# Side chain swaps in a nanobody against a STAS domain protein

A phenylalanine sits in a loop of our target, a STAS domain-containing protein, beside a helical surface rich in leucine, alanine and valine. This is where our 113-residue nanobody is modelled to dock. Every structure and binding verdict here comes from computation rather than experiment.

The target: MVQYLNQQLVVSGKIDFENAEQQYQAGLAIIKKQQSFPLVVDLTELEHGSTLALAVLVQWLRETPKNTGLHFKNVPEKMLKIIQACHLQDDLQMI

The starting nanobody: QVQLVESGGGLVQPGRSLRLSCAASGYKFNFLLMAWYRQAPGKQRELVASIFITGTTNYADSVKGRFTISRDNGKNTVYLQMNSLKPEDTAVYYCNVFLYDYWGQGTQVTVSS

The predicted pose of the binder on its target:
Amino acid sequence: MVQYLNQQLVVSGKIDFENAEQQYQAGLAIIKKQQSFPLVVDLTELEHGSTLALAVLVQWLRETPKNTGLHFKNVPEKMLKIIQACHLQDDLQMI
Amino acid sequence: QVQLVESGGGLVQPGRSLRLSCAASGYKFNFLLMAWYRQAPGKQRELVASIFITGTTNYADSVKGRFTISRDNGKNTVYLQMNSLKPEDTAVYYCNVFLYDYWGQGTQVTVSS
């Protein structure tokens, strides 16, 4: 589930094959309403950092100014391993 | 500008196989996650299979065990091997750089007697 709470994009539950496109569009709608960046993306409640979830995060990032408008909070350890394997550590701002 | 060119579709009998190919060009980060989608008449486009740059794959339940996605990172090409085809697999198949909003013409797959 993707929500705008406390001026943050909050991601909870799973991103999987059945919901990835709908979750992406929901987050994109939030991003497109932002008047200023960066927007914090809170991953605290994201279950099972998957390759699908990472791809959604990257596609959101690309929709922000200069591809730098998102800061990612509480990135799950499994997702950190995927980020490292893809050499994306310098492209994703993690806080 | 991204270009995506799908090929390999056709008319086949149930139980037969097809192999789809997709050549991608013009996308600087094209290799992270590539995917096949399909759209049957009157239905929404659905994600069929995906393959991550490291080789991790995912499949829709309806095709698991029958379809195999693969990629050639050196050629920017993704493939979909479709075995044991059923009439419900009839659709236009599209490849995509996952969730990218550009779509090619696709390739028609028709499974019927």
């Amino acid at each position: 589930m993707v929500q705008y709470l406390n001026q943050q994009l909050v991601v909870s539950g799973k991103i999987d094959f059945e919901n990835a496109e709908q979750q992406y569009q929901a987050g994109l709608a939030i991003i497109k309403k932002q008047q200023s960046f960066p927007l914090v993306v809170d991953l605290t409640e994201l279950e099972h950092g998957s390759t699908l979830a990472l791809a959604v995060l990257v596609q959101w990032l690309r929709e922000t100014p200069k591809n730098t408008g998102l800061h990612f909070k509480n990135v799950p350890e499994k997702m950190l391993k995927i980020i490292q394997a893809c050499h994306l550590q310098d492209d994703l701002q993690m806080i | 500008q991204v270009q995506l060119v799908e090929s390999g579709g056709g008319l086949v009998q149930p139980g037969r196989s097809l192999r789809l190919s997709c050549a991608a060009s013009g996308y600087k980060f094209n290799f992270l996650l590539m995917a096949w989608y399909r759209q049957a008449p009157g239905k929404q486009r659905e994600l069929v299979a995906s393959i991550f740059i490291t080789g991790t794959t995912n499949y829709a339940d309806s095709v698991k065990g029958r379809f195999t996605i693969s990629r050639d990172n050196g050629k920017n090409t993704v493939y979909l091997q479709m075995n044991s085809l059923k009439p419900e697999d009839t659709a236009v198949y599209y490849c995509n750089v996952f969730l990218y909003d550009y779509w090619g013409q696709g390739t028609q797959v028709t499974v019927s007697s």

Residues are numbered sequentially along each chain, with no antibody numbering scheme. Each step makes one or two swaps in the nanobody and compares the result with the parent sequence, meaning the best design so far.

1. What does S50D+F52W do to complex formation? It is predicted to be strongly disfavoured. In the parent's CDR2, S50 grazes target F17 and L52, while F52 rests on target T51, I82 and C86. The variant has no reliable docked structure. A charge beside greasy residues and an oversized ring are both plausible causes, and we cannot separate them.

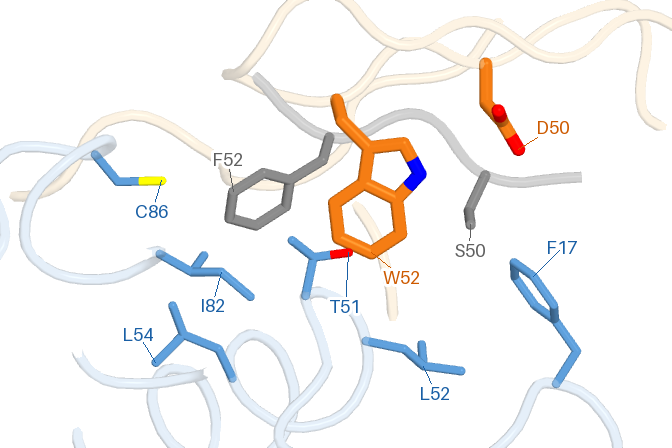
S50D+F52W near target F17, T51, L52, I82 and C86, with old side chains in gray, new ones in orange and target residues in blue. Here and below, any dashes link polar atoms that lie close in one sampled model; the text follows the consensus of the predictions, so the two can differ.

2. Is L32S+L99F an upgrade or a downgrade? A predicted downgrade, with no trustworthy pose. L32 in CDR1 normally covers target V58, C86 and L88, and L99 in CDR3 nestles among target E21, Y24, V56 and Q59. Serine may leave the first patch bare, and phenylalanine may crowd the second.

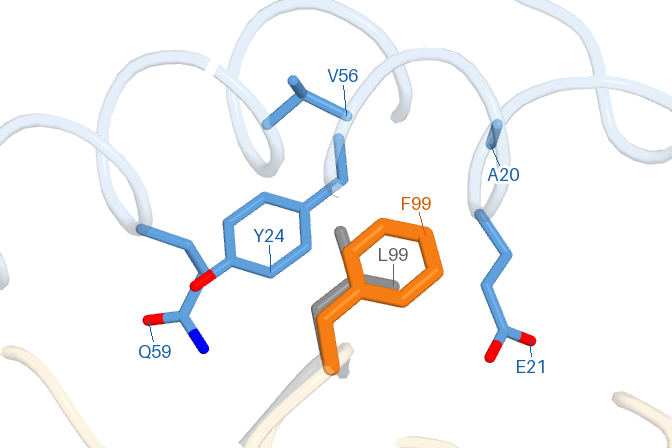
The L99F swap with target A20, E21, Y24, V56 and Q59.

3. Is the F52R variant going to bind worse? Yes, worse, according to the prediction, and its placement becomes uncertain. Arginine replaces the ring lying on target T51, I82 and C86 with a flexible, charged chain. That largely nonpolar patch probably offers the charge too little in return for shedding water.

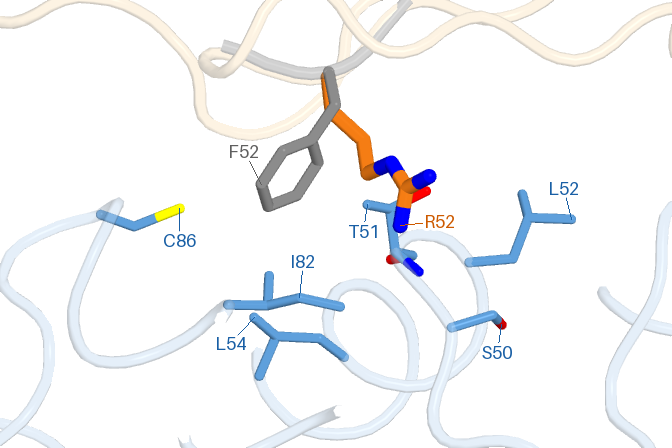
F52R laid onto the parent's pose, near target T51, I82 and C86.

4. True or false: L33M changes binding very little? False; predicted binding improves. This CDR1 leucine touches target L52 and A55, and methionine keeps both while adding T51. Its longer, unbranched chain seems to reach further across the helix while staying hydrophobic. L33M joins the parent sequence.

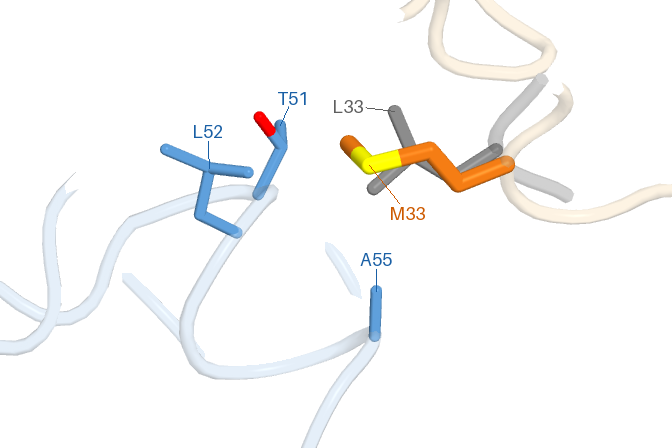
L33M with target T51, L52 and A55.

5. Should N30F be considered a downgrade? Yes, it is predicted to be one. N30 in CDR1 has no consistent partner, whereas phenylalanine leans on target R62 and N67, and nanobody I53 picks up target C86. The added contacts do not explain the loss, though a greasy ring may be a poor match for such polar neighbours.

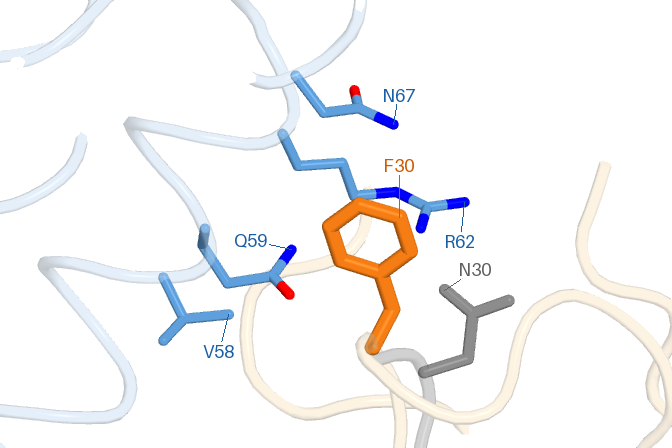
N30F with target V58, Q59, R62 and N67.

6. How does Y100F affect complex formation? It is predicted to be strongly disfavoured. The CDR3 tyrosine lies against target R62, and without its hydroxyl the nanobody finds no dependable pose. Phenylalanine keeps the ring and no hydrogen bond is seen for the tyrosine, so the contacts leave this large drop unexplained.

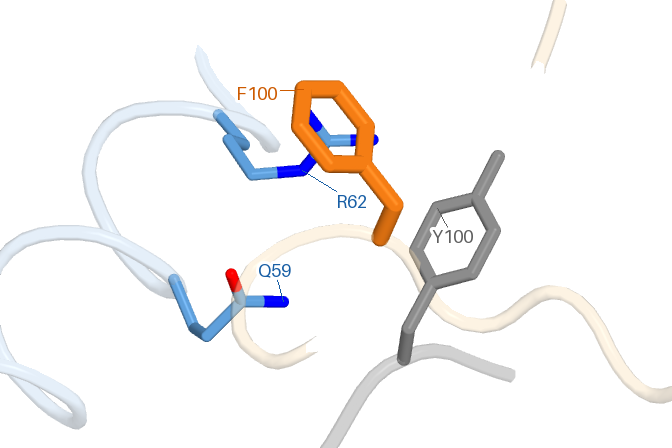
Y100F laid onto the parent's pose, beside target Q59 and R62.

7. Is F98R an upgrade or a downgrade? A large predicted downgrade. F98 in CDR3 covers target A20, L52 and A55, and the arginine variant cannot be docked with confidence. These three side chains are pure hydrocarbon, so the likely problem is a charge with nothing to pair with where a ring once fitted.

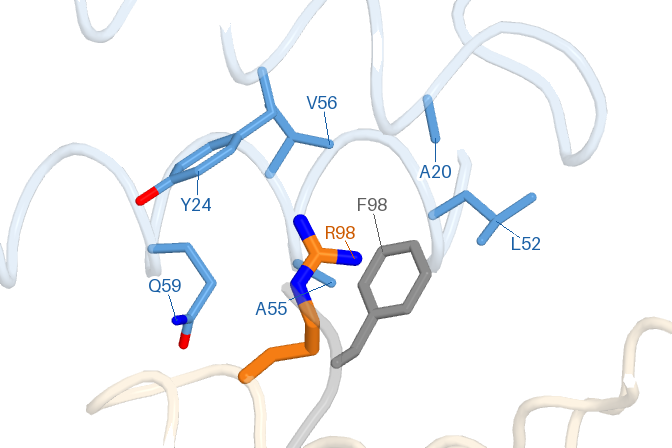
F98R laid onto the parent's pose, near target A20, L52 and A55.

8. Will N58F+Y59L bind worse? Yes, much worse in the prediction, with no settled binding mode. In the parent's CDR2, N58 sits against target F17 and Y59 only brushes it. Adding a ring near F17 looks reasonable, but it may not fit, or losing the tyrosine may disturb the nanobody itself.

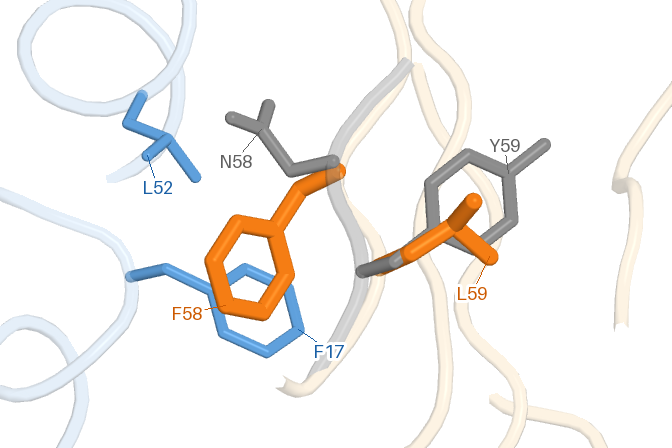
N58F+Y59L laid onto the parent's pose, beside target F17 and L52.

9. True or false: L99I makes little difference? False; predicted binding deteriorates sharply, and no convincing pose remains. Isoleucine has the same atoms as leucine but branches closer to the backbone. Since the phenylalanine variant in step 2 also fares poorly, the space among target E21, Y24, V56 and Q59 appears to select for shape as well as greasiness.

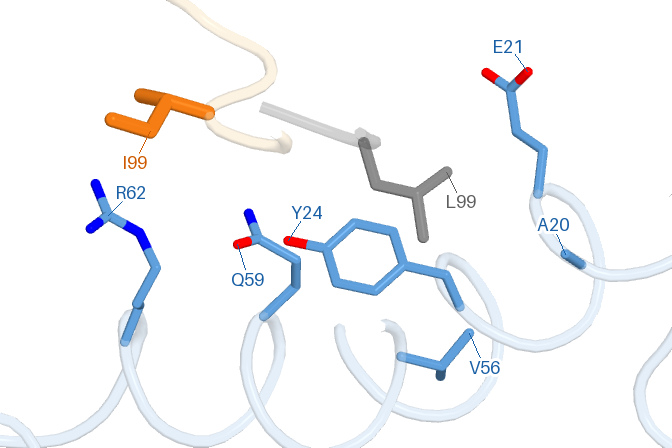
L99I laid onto the parent's pose, among target E21, Y24, V56 and Q59.

10. Does M33V count as a downgrade? Yes, a predicted downgrade. Methionine spans target T51, L52 and A55, while valine reaches only A55. Nanobody L32 gains a contact with target L54, evidently without making up the difference. Methionine ahead of both leucine and valine suggests that reach matters here.

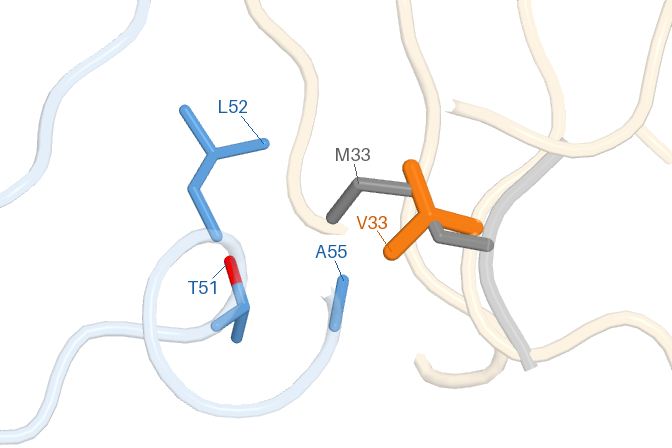
M33V with target T51, L52 and A55.

11. What happens to complex formation with S50E+N58D? It is predicted to be strongly disfavoured, leaving no reliable pose. The parent's S50 skims target F17 and L52, and N58 touches F17. Two neighbouring acids would repel each other and face hydrophobic side chains, a likely echo of the aspartate in step 1.

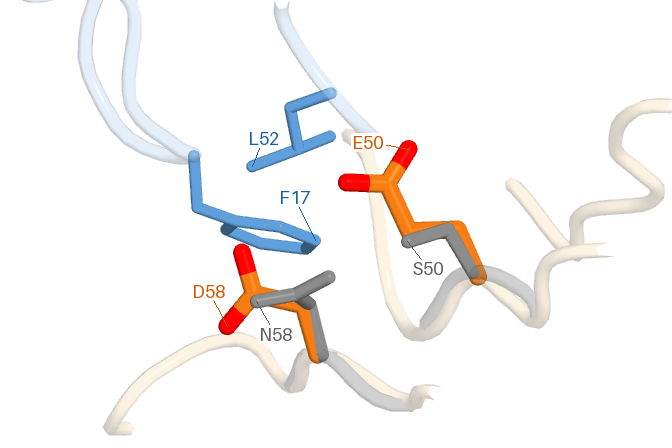
S50E+N58D laid onto the parent's pose, beside target F17 and L52.

12. Is S50L+N58H an upgrade or a downgrade? A large predicted upgrade. Leucine presses on target F17 and L52, which serine hardly reached, and histidine keeps F17 while adding L52. Elsewhere, nanobody I53 gains target C86 and F98 loses target A55. Better coverage of the F17 and L52 patch is the likely reason, though neither swap can claim the credit alone. Both enter the parent sequence.

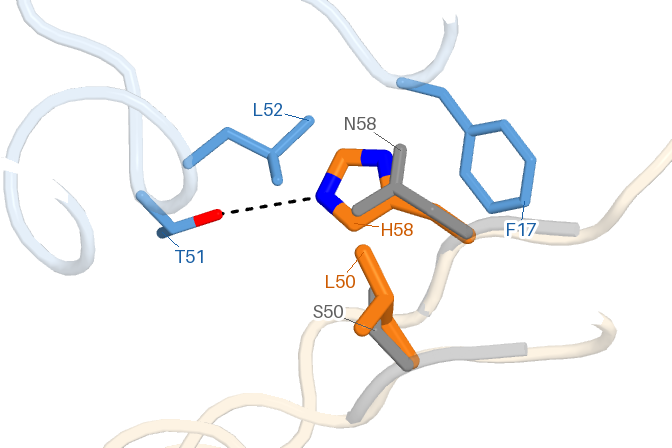
S50L+N58H with target F17, T51 and L52.

13. Is L50S+H58F going to bind worse? Yes, it is predicted to bind far worse. Both parent residues lie on target F17 and L52. The restored serine has no steady contact, and the phenylalanine turns up against target C86 instead. That suggests the nanobody shifts once this pair stops holding the F17 patch.

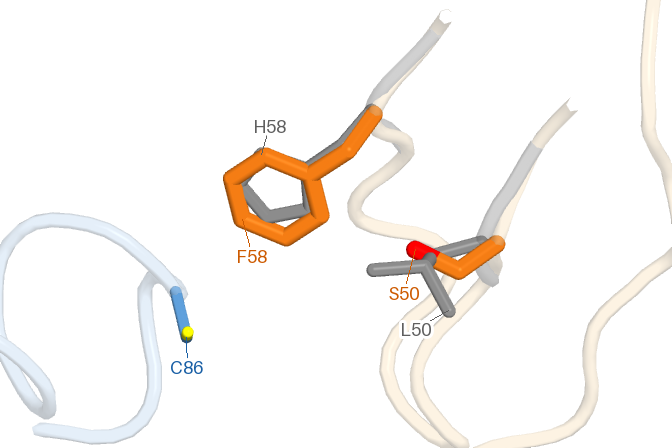
L50S+H58F near target C86, with the parent nanobody laid onto the new pose.

14. True or false: F98L leaves binding about the same? False; predicted binding falls steeply. F98 now rests on target A20 and L52, and the leucine variant has no credible docking. Leucine is hydrophobic, so charge cannot be the problem this time. Together with F98R, this points to a need for the broad, flat ring.

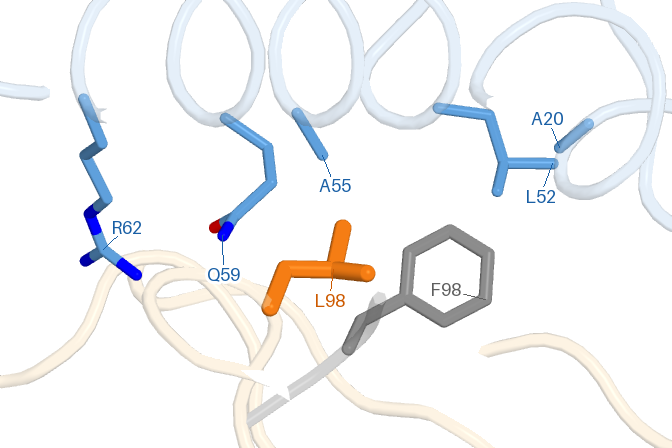
F98L laid onto the parent's pose, near target A20, L52 and A55.

15. Should we call N30D+Y100T a downgrade? No, a predicted upgrade. Aspartate forms a salt bridge with target R62 where asparagine had no steady partner. Position 100, by now only grazing target Q59, does the same as threonine. Nanobody Y37 gains a hydrogen bond to target E21, and both Y37 and F98 lean on that glutamate. Meanwhile nanobody Y27, F29 and I53 let go of target R62, D91 and C86, respectively. The charge pairing is an appealing explanation, but it is not tested alone. Both swaps are carried forward.

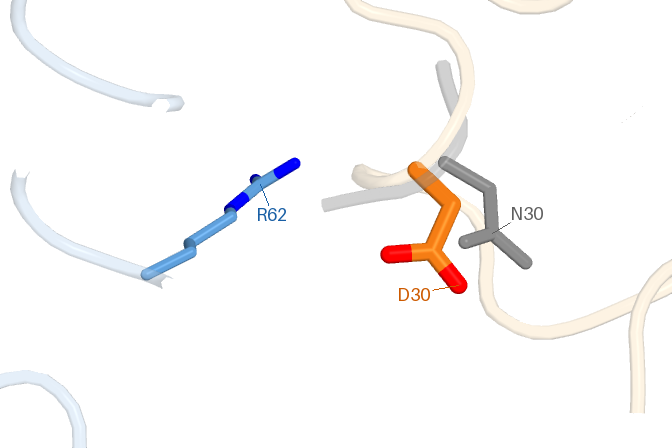
The N30D swap with target R62.

16. What does I53F+H58Q do to complex formation? It is predicted to be strongly disfavoured. In CDR2, I53 barely reaches target C86, while phenylalanine lands on L88. H58 touches target F17 and L52 and by now hydrogen bonds to T51; glutamine touches all three and bonds to the backbone of T51 and L52. Nanobody F31 also gains target R62, but the D30 salt bridge and M33's contact with T51 disappear. Those losses may outweigh the local gains.

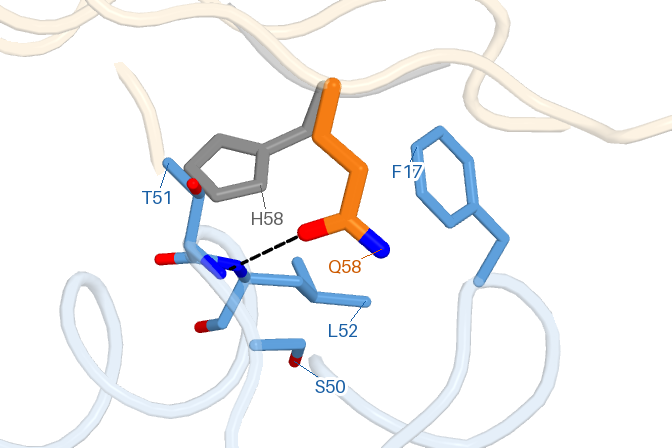
H58Q near target F17, T51 and L52, with the parent nanobody laid onto the new pose.

17. Is M33T+T56Q an upgrade or a downgrade? A large predicted downgrade. Threonine trades methionine's hold on target T51, L52 and A55 for a faint touch of A55, while position 56 in CDR2 stays on T51. Nanobody F52 gains target L54 and A55, and I53 regains C86, but L32 leaves target V58 and L88 and the D30 salt bridge breaks. Given M33V, the short threonine is the likelier culprit, although T56Q may contribute.

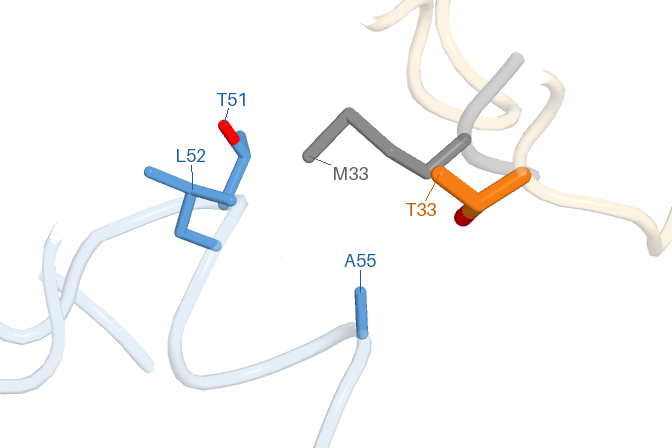
The M33T swap with target T51, L52 and A55.

18. Will L32P+T100G bind worse? Yes, far worse by prediction, with no clear pose. L32 rests on target V58 and L88, whereas T100 just brushes target Q59. Proline removes the leucine's reach and constrains the backbone, and glycine loosens it, so lost packing or altered loop shapes could be responsible.

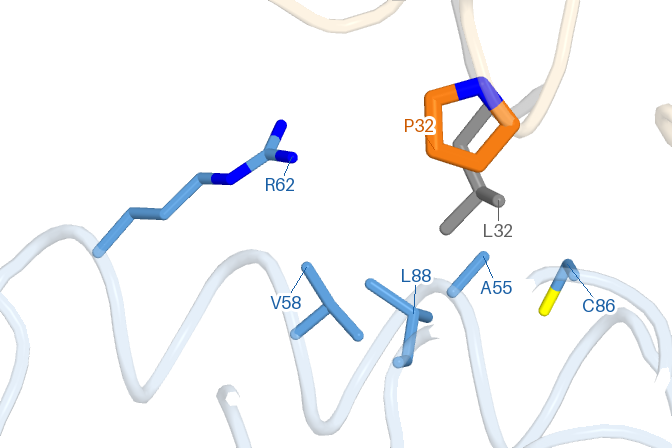
L32P laid onto the parent's pose, near target V58, C86 and L88.

19. True or false: L32M changes binding very little? False; predicted binding deteriorates. Methionine meets the same target residues as leucine, V58 and L88, so the contacts alone give no reason. Perhaps it pays for extra flexibility without reaching anything new, unlike methionine at position 33.

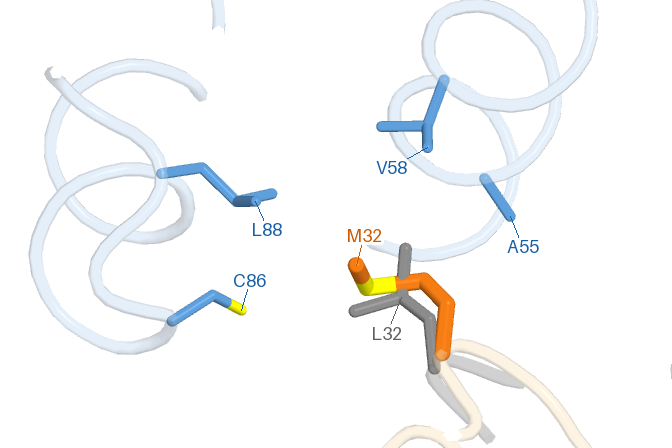
L32M with target A55, V58, C86 and L88.

The best design overall comes from step 15 and carries N30D+L33M+S50L+N58H+Y100T. It is predicted to bind far better than the starting nanobody, with a confidently modelled interface.

Its sequence: QVQLVESGGGLVQPGRSLRLSCAASGYKFDFLMMAWYRQAPGKQRELVALIFITGTTHYADSVKGRFTISRDNGKNTVYLQMNSLKPEDTAVYYCNVFLTDYWGQGTQVTVSS

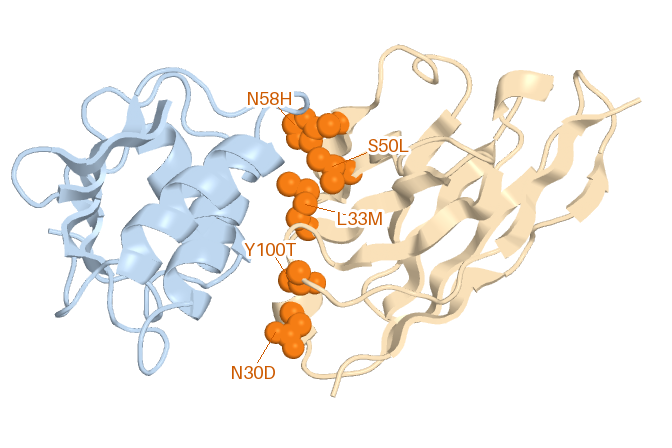
The final complex, with the target in pale blue, the nanobody in pale orange and the changed side chains as orange spheres.

So what does this target want from a binder? The predictions favour close, well-shaped cover of its hydrophobic surface. Nanobody L50 and H58 do well as a pair on target F17 and L52, with H58 also hydrogen bonding to T51 and framework L47 and A60 flanking F17. Position 33 prefers a long nonpolar chain that spans target T51, L52 and A55. Phenylalanine is favoured at 52, on target T51, I82 and C86, and at 98, on target A20, E21 and L52. Leucine is favoured at 32, on target V58 and L88, and at 99, beside target Y24 and V56.

Around that surface, the best model uses polar partners: nanobody D30 for target R62 and Y37 for target E21. Nanobody D61 remains close to the like charge of target E18, and no step tests it. The predictions argue against charges at 50, 52, 58 or 98, short side chains at 33, and phenylalanine at 30, 58 or 100, though some of that evidence comes from paired swaps. They also discourage treating hydrophobic residues as interchangeable, since L32M, F98L and L99I each weaken predicted binding on their own.